A proline in a strand near the C-terminus marked the middle of this site on the target, a DUF4387 domain-containing protein. The starting design, a 65-residue minibinder, laid its first and third helices around it. All structures and binding outcomes here were computed, not measured in a laboratory.

The target sequence: MKAKKLGELAKTIRSKNAGVNKITFDIIFRDRATYEAVKLSRAITRASMAALYGIGQERISDFVEYDPGLAIKFTIFRRAPSGSAGDGDIFGAQQYAPLLDVPVMLRTTHP

The starting binder: QNEIEEFIKMFAEFMKRNGMSEKSAEEFAKEMRKATSFEEFQELFEKMMQEIQRIKERRRRRRRQ

Predicted starting complex, target first:
């Protein structure tokens, strides 16, 4: 049994503001084997993401395992608009930071 | 290299980074050493995340006042 951090397994992890009160997260994998292994781990679910961000599951409006894109996507409602600078540069990436260290449990075949 | 111990260390660091006490993290580590199936590890992961959620919700409530 082996674990790797989600940030090591994903091709892309990003977040974007969606309107005033929503943040959308994308976790995109480079190949199907990795995508399926991460889904099998159950490390990334509606429940675990709510827990990671310290919110109730009702605050997650969408949670989608999008097989054609090898992606897991979800959206969180913000209760109060952050007074973010709103310039939309690469700094939106900071909201995904807790995802980088999520341990993902993998089955390993011993060589 | 003991992959099981590296895996447990990674989880323990994650638990502590997310607000869990050293004692609680060690209790989860003990349970992880006993686990014999992938499903048992998944159940322990879910329990870990539930505890993290409780800790973060408590801290959030204190900050709102």
């Amino acid at each position: 049994m082996k674990a790797k951090k989600l940030g090591e397994l994903a091709k892309t992890i990003r977040s974007k503001n969606a309107g005033v009160n929503k943040i959308t997260f994308d976790i995109i994998f480079r190949d199907r084997a990795t995508y399926e292994a991460v889904k099998l781990s159950r490390a990334i679910t509606r429940a675990s993401m709510a827990a990671l961000y310290g919110i109730g599951q009702e605050r997650i409006s969408d949670f989608v395992e999008y097989d054609p894109g090898l992606a897991i996507k979800f959206t969180i409602f913000r209760r109060a608009p952050s007074g973010s600078a709103g310039d939309g540069d690469i700094f939106g990436a900071q909201q995904y930071a807790p995802l980088l260290d999520v341990p993902v449990m993998l089955r390993t075949t011993h060589p | 290299q003991n992959e099981i111990e590296e895996f447990i260390k990674m989880f323990a660091e994650f638990m502590k980074r997310n607000g869990m006490s050293e004692k609680s993290a060690e209790e989860f580590a003990k349970e992880m050493r006993k686990a014999t199936s992938f499903e048992e590890f998944q159940e322990l992961f879910e329990k870990m995340m539930q505890e993290i959620q409780r800790i973060k919700e408590r801290r959030r409530r204190r900050r709102r006042q």

That proline, the target's Pro103, touched the binder's Met10, Phe11, Phe14 and Phe45. To one side lay the target's Met1 and Met105, and to the other a helix carrying Ala51 and Leu52. Each variant was built on the best design so far, the reference, and compared with it.

With F14Y, F38Q and Q42M, the binder was predicted to grip the target far worse, and could not be placed reliably. Its Phe14 had nestled among the target's Leu52, Asp101, Val102 and Pro103, its Phe38 had covered Met1, Leu40, Met105 and Arg107, and its Gln42 had hydrogen-bonded to the Leu40 backbone. Making two greasy contacts more polar while removing that bond was plausibly too much.

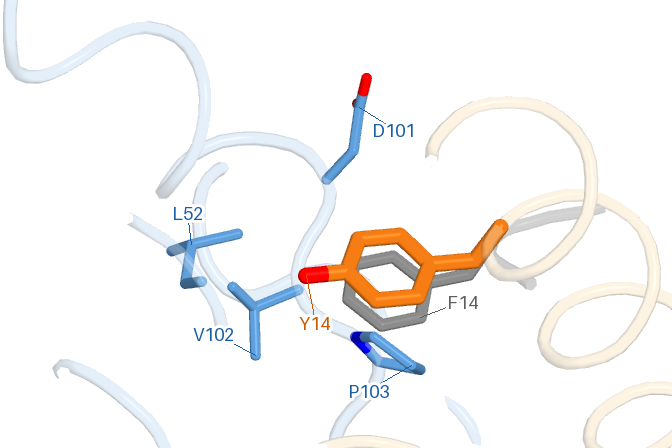
F14Y beside the target's Leu52, Asp101, Val102 and Pro103, with the old side chain gray, the new one orange and target residues blue. Here and below, any dashes link polar atoms that lie close in one sampled model; the text counts only contacts that most of the models share.

The way I read the prediction, I4V, F14D and F38W were a large loss for binding, again without a dependable placement. The binder's Ile4 had made no lasting contact, so suspicion fell on the aromatics. Aspartate at 14 would have brought a negative charge near the target's Asp101, and tryptophan may have been too bulky at 38.

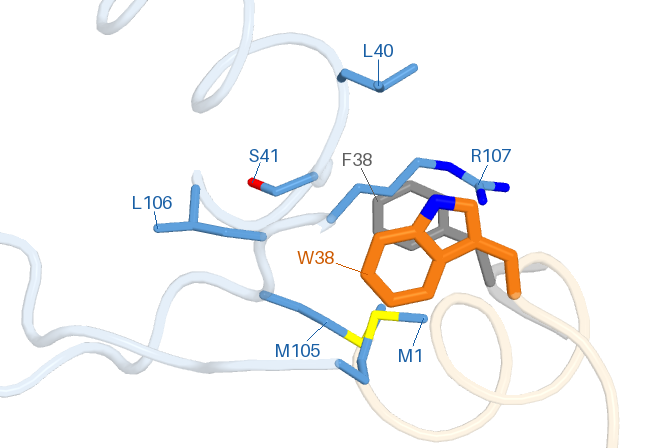
F38W overlaid on the reference, with the target's Met1, Leu40, Met105 and Arg107.

I4V, F14R and R64Q rendered the binder far less potent in the model, and its position was uncertain. Glutamine removed a positive charge near the target's Arg79, which should have been harmless. More likely, arginine could not replace the flat, nonpolar face of Phe14, even with the target's Asp101 nearby.

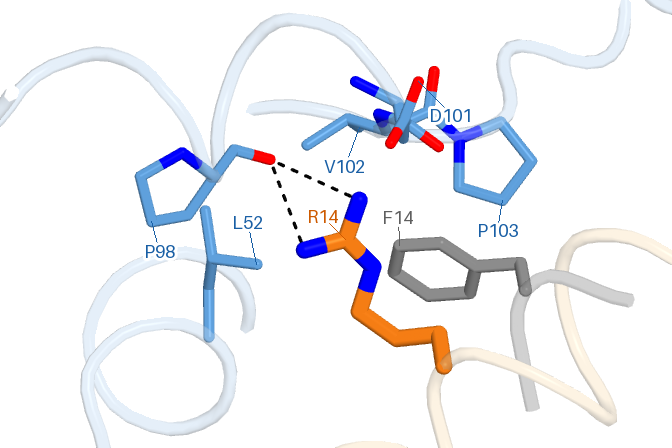
F14R with the target's Leu52, Pro98, Asp101, Val102 and Pro103.

As a result of F7K, F45M and M49F, predicted affinity roughly held, and the reference stayed. The binder's Lys7 kept the target's Ala3 and Met105 but lost Met1, Met45 kept Ala43 but lost Pro103, and Phe49 kept Ser48 and Ala51 but lost Leu52. These positions seemed forgiving, although gains and losses could have cancelled.

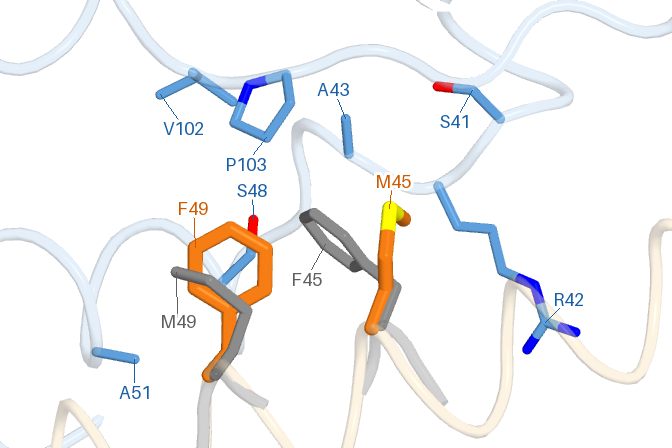
M49F and F45M with the target's Ala43, Ser48, Ala51 and Pro103.

Benchmarked against the reference, the R17H, Q42R and K56R variant ranked lower for predicted binding. Histidine gave up the salt bridge from the binder's Arg17 to the target's Asp101. The new arginine at 42 kept the bond to Leu40 but sat close to the target's own Arg42. Poorer charge matching probably outweighed the backbone bond that the binder's Arg56 added to Ala51.

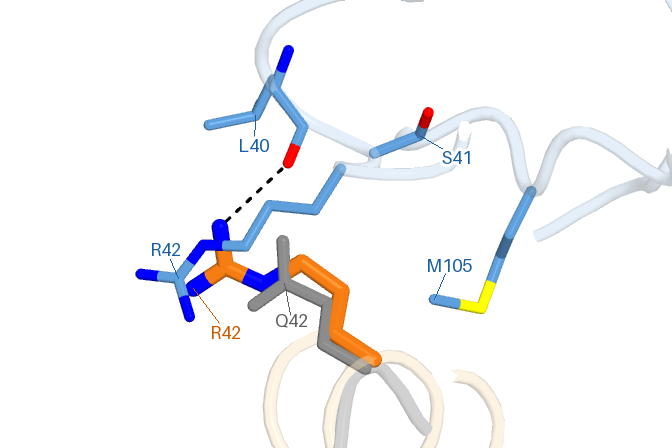
Q42R with the target's Leu40, Ser41, Arg42 and Met105.

The model said F11Y, T36K and Q53L strengthened the interface, and this variant became the reference. The binder's Tyr11 kept Pro103, reached Met105 and hydrogen-bonded to its backbone, a good use of a hydroxyl beside a strand. Leu53 traded glutamine's bond to the target's Ile55 backbone for nonpolar contact with Gly54, while keeping Ala51. Position 36, in a binder loop, made no lasting contact either way, so I suspected the other two substitutions, though neither was isolated.

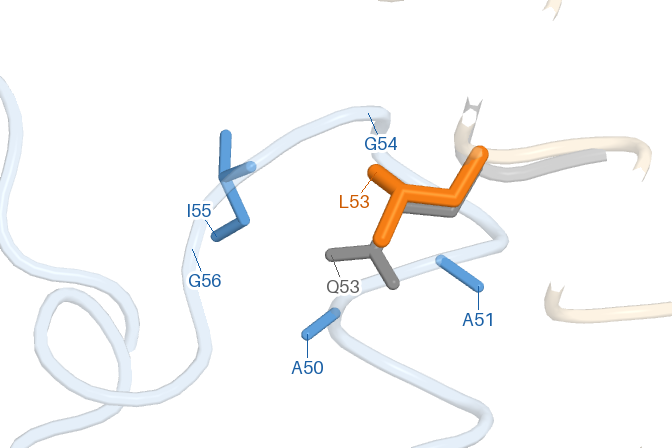
Q53L with the target's Ala51, Gly54 and Ile55.

With F7R, F14W and F38D, the predicted grip was much worse, and no trustworthy complex emerged. Charges replaced two binder rings that had lain against the target's Met105, and tryptophan may have overfilled the space between Leu52 and Pro103.

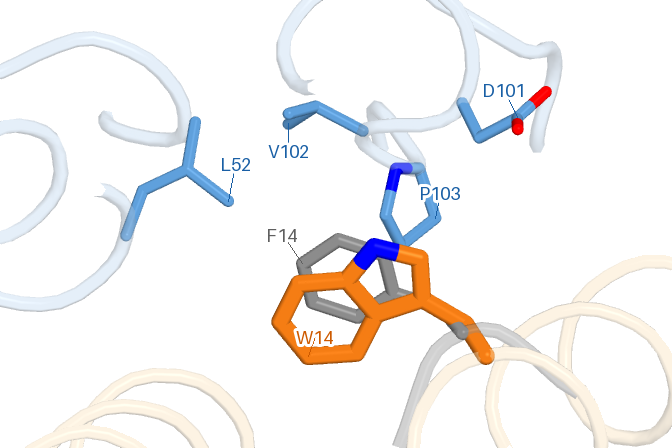
F14W overlaid on the reference, with the target's Leu52, Asp101, Val102 and Pro103.

As I saw the calculation, M10L, Y11F and K56M were a heavy loss for binding. The binder's Leu10 touched the same target residues as methionine had, Ala3, Lys4, Lys5 and Pro103. But Phe11 lost Met105 and its backbone bond, and Met56 could not repeat lysine's bond to the Leu52 backbone. Those bonds were the visible casualties, though the starting design had managed with Phe11.

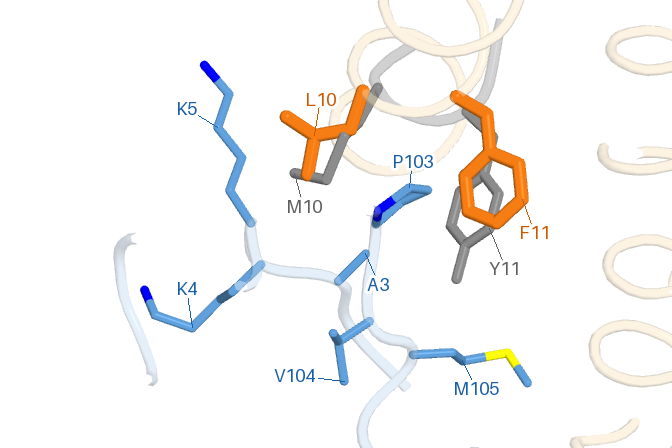
M10L and Y11F with the target's Ala3, Lys4, Lys5, Pro103 and Met105.

S37T, F38E and F41M rendered the binder less potent, by prediction. Position 37 still only grazed the target's Met1, and Met41 retained both target methionines, but Glu38 no longer reached Leu40 or Ser41. The binder's Tyr11 also lost its hold on Met105, and its Glu39 lost a salt bridge to Arg107. The two rings may have been bracing their neighbours.

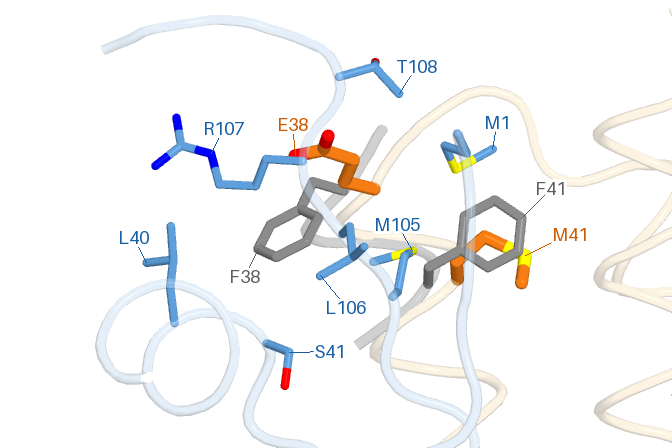
F38E and F41M with the target's Met1, Leu40, Ser41, Met105 and Arg107.

As a result of E3Q, F14L and Q42D, computed affinity fell sharply, and the binder had no well-defined position. Its Glu3 had merely brushed the target's Met1. Leucine kept position 14 hydrophobic but lacked the ring's breadth, and aspartate was probably unable to replace glutamine's bond to the Leu40 backbone.

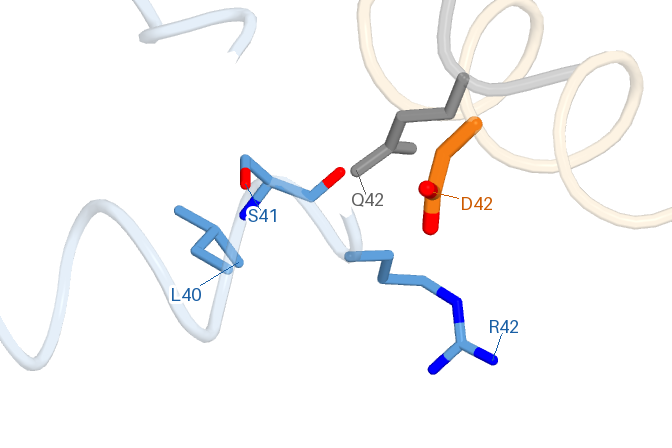
Q42D with the target's Leu40, Ser41 and Arg42.

Set against the reference, the F14I, E39N and F41Y variant ranked far lower for modelled binding. The binder shifted, and its Ile14 touched only the target's Ala51, leaving all of phenylalanine's partners. Asn39 forfeited the salt bridge to Arg107, while Tyr41 kept both methionines. The binder's Phe7 and Met10 found new contacts, but Met10 left Ala3 and Lys4, and Tyr11 lost its backbone bond. I inferred that Phe14 helped set the register of the first helix.

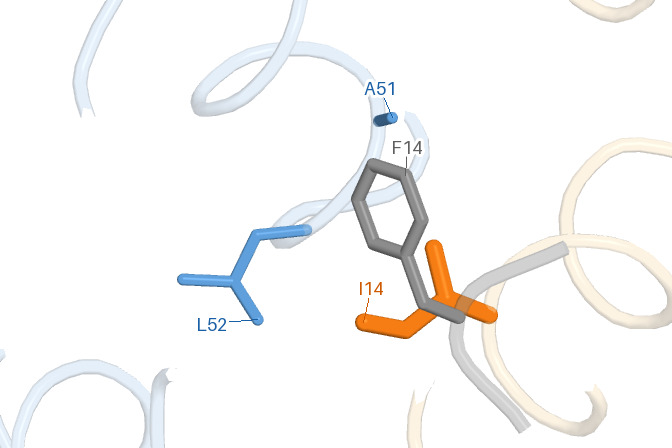
F14I with the target's Ala51 and Leu52, the earlier binder overlaid on the variant.

According to the model, F41H, F45Y and L53V weakened the interface. The binder's Tyr45 exchanged Pro103 for Ser48 and hydrogen-bonded to the Ala43 backbone, and its Gln42 gained a bond to the Ser41 backbone. Against that, the shorter Val53 lost the target's Gly54, and His41 put a more polar ring against Met1 and Met105. Either could have cost more than the new bonds returned.

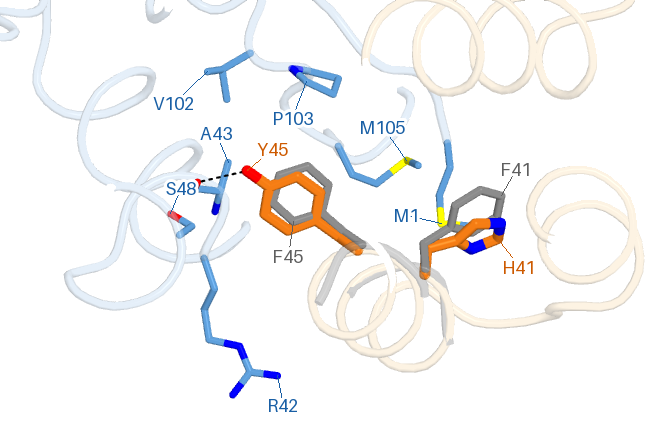
F45Y and F41H with the target's Met1, Ala43, Ser48, Pro103 and Met105.

With F7Y, F45Y and R60A, the binder was expected to grip better, and all three were carried into the reference. Its Tyr45 again gave up Pro103 and bonded to the target's Ala43 backbone, this time with Phe41 and Leu53 intact. Tyr7 touched Met1 in place of Ala3 and kept Met105, while Ala60 shed an arginine that by then only skimmed Gly54. The new bond was an attractive explanation, but the previous variant showed it did not guarantee a gain.

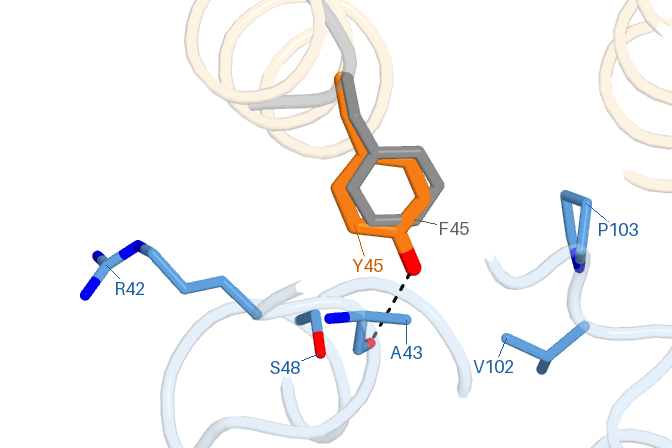
F45Y with the target's Arg42, Ala43, Ser48 and Pro103.

To my eye, F14L, Q42H and R64Q were a large predicted loss, with no credible placement. Histidine may have disturbed the bond to the target's Leu40, and easing repulsion with Arg79 brought no rescue. Like every variant lacking the binder's Phe14, this one fared very poorly, although that position was never changed alone.

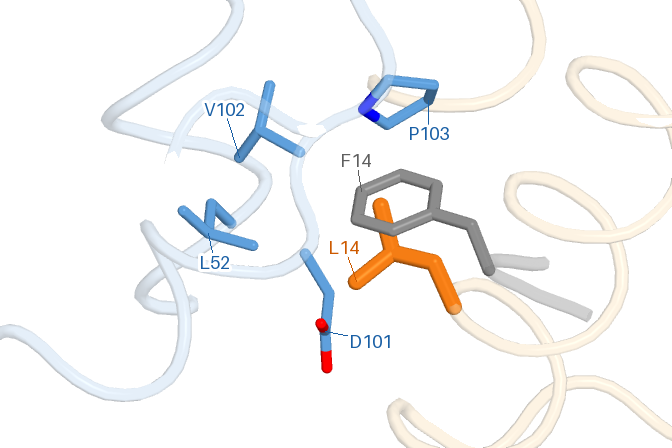
F14L with the target's Leu52, Asp101, Val102 and Pro103.

E3D, Q42D and R64E left the binder less potent in the calculation. Its Asp3 and Glu64 only brushed the target's Met1 and Arg79. Asp42 exchanged the Leu40 backbone bond for a salt bridge to Arg107, while the binder's Phe38 lost Leu40 and Ser41 and its Phe41 lost Met1. The charge pair apparently did not repay the looser packing.

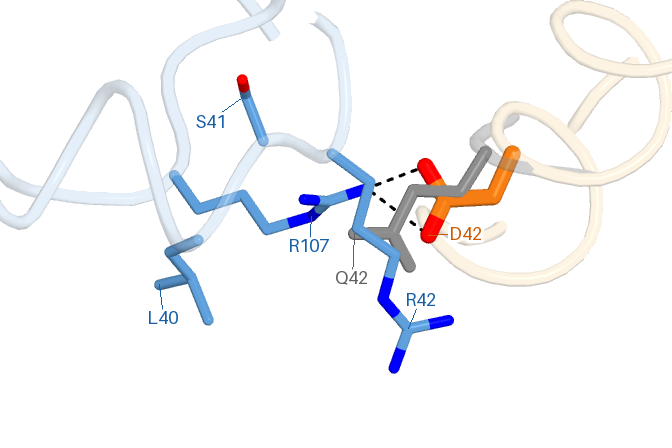
Q42D with the target's Leu40, Ser41, Arg42 and Arg107.

Following F41T, Q42W and Y45D, predicted affinity dropped steeply, and the binder could not be located with confidence. Two rings that had covered the target's Met1, Met105 and Ala43 became small polar groups, and the side chains bonding to Leu40 and Ala43 were both replaced. This probably undid much of the third helix's hold.

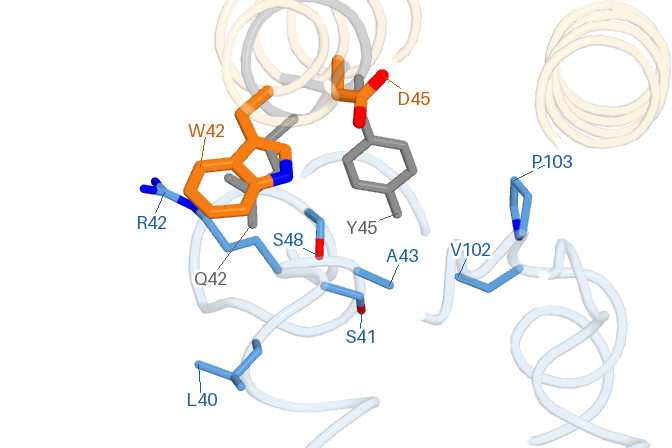
Q42W and Y45D with the target's Leu40, Ser41, Arg42, Ala43 and Pro103.

Compared with the reference, the Y7F, I52W and R64Y variant ranked far lower for predicted binding. The binder's Phe7 left Met1 and picked up Ala3, Pro103 and Val104, its Trp52 leaned on Ala51, and its Tyr64 met Arg79. Its Glu3 gained contacts too, but Tyr11 lost Met105 and the backbone bond, and Phe38 lost Leu40. Since earlier references had tolerated Phe7, the added bulk may have unsettled the fit, though the contacts did not fully explain so large a fall.

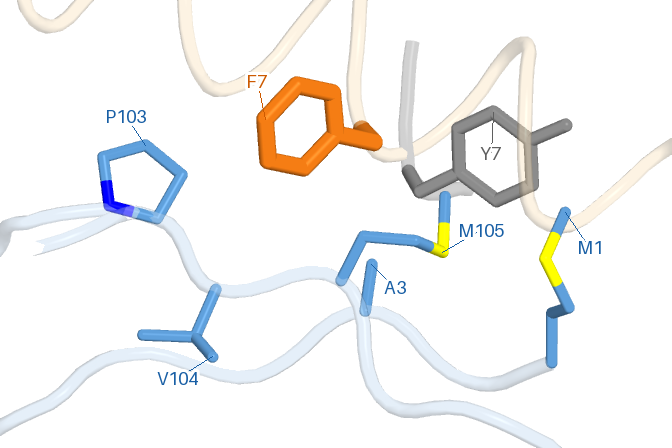
Y7F with the target's Met1, Ala3, Pro103, Val104 and Met105.

The best design therefore carried F7Y, F11Y, T36K, F45Y, Q53L and R60A. It was predicted to bind better than the start, with a confidently modelled interface.

The final binder: QNEIEEYIKMYAEFMKRNGMSEKSAEEFAKEMRKAKSFEEFQELYEKMMQEILRIKERRARRRRQ

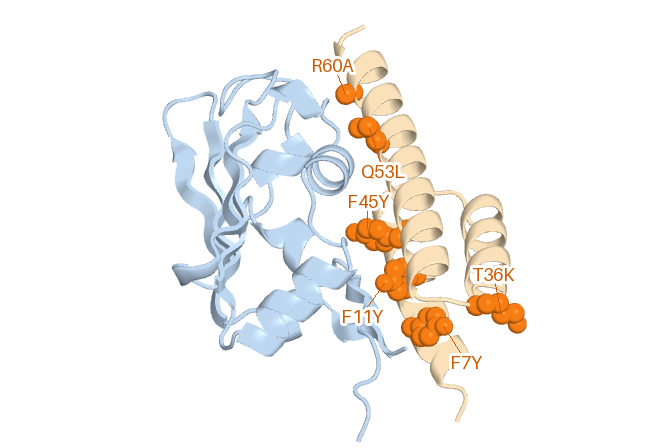
The final complex, with the target pale blue, the binder pale orange and side chains differing from the start as orange spheres.

Allowing that substitutions always came in groups, the predictions favored a binder with phenylalanine at 14, between the target's Leu52 and Pro103, and at 38 and 41, over Met1 and Met105. Around that core they favored side chains bonding to the target's backbone: Tyr11 to Met105, Gln42 to Leu40, Tyr45 to Ala43 and Lys56 to Leu52. The binder's Tyr7 against the methionines, Leu53 against Ala51 and Gly54, and Arg17 paired with Asp101 completed the preferred surface. The things to avoid were any change of size or polarity at 14, polar or charged replacements at 38 and 41, a positive charge facing the target's Arg42, and peripheral contacts gained at the expense of the core packing and backbone bonds.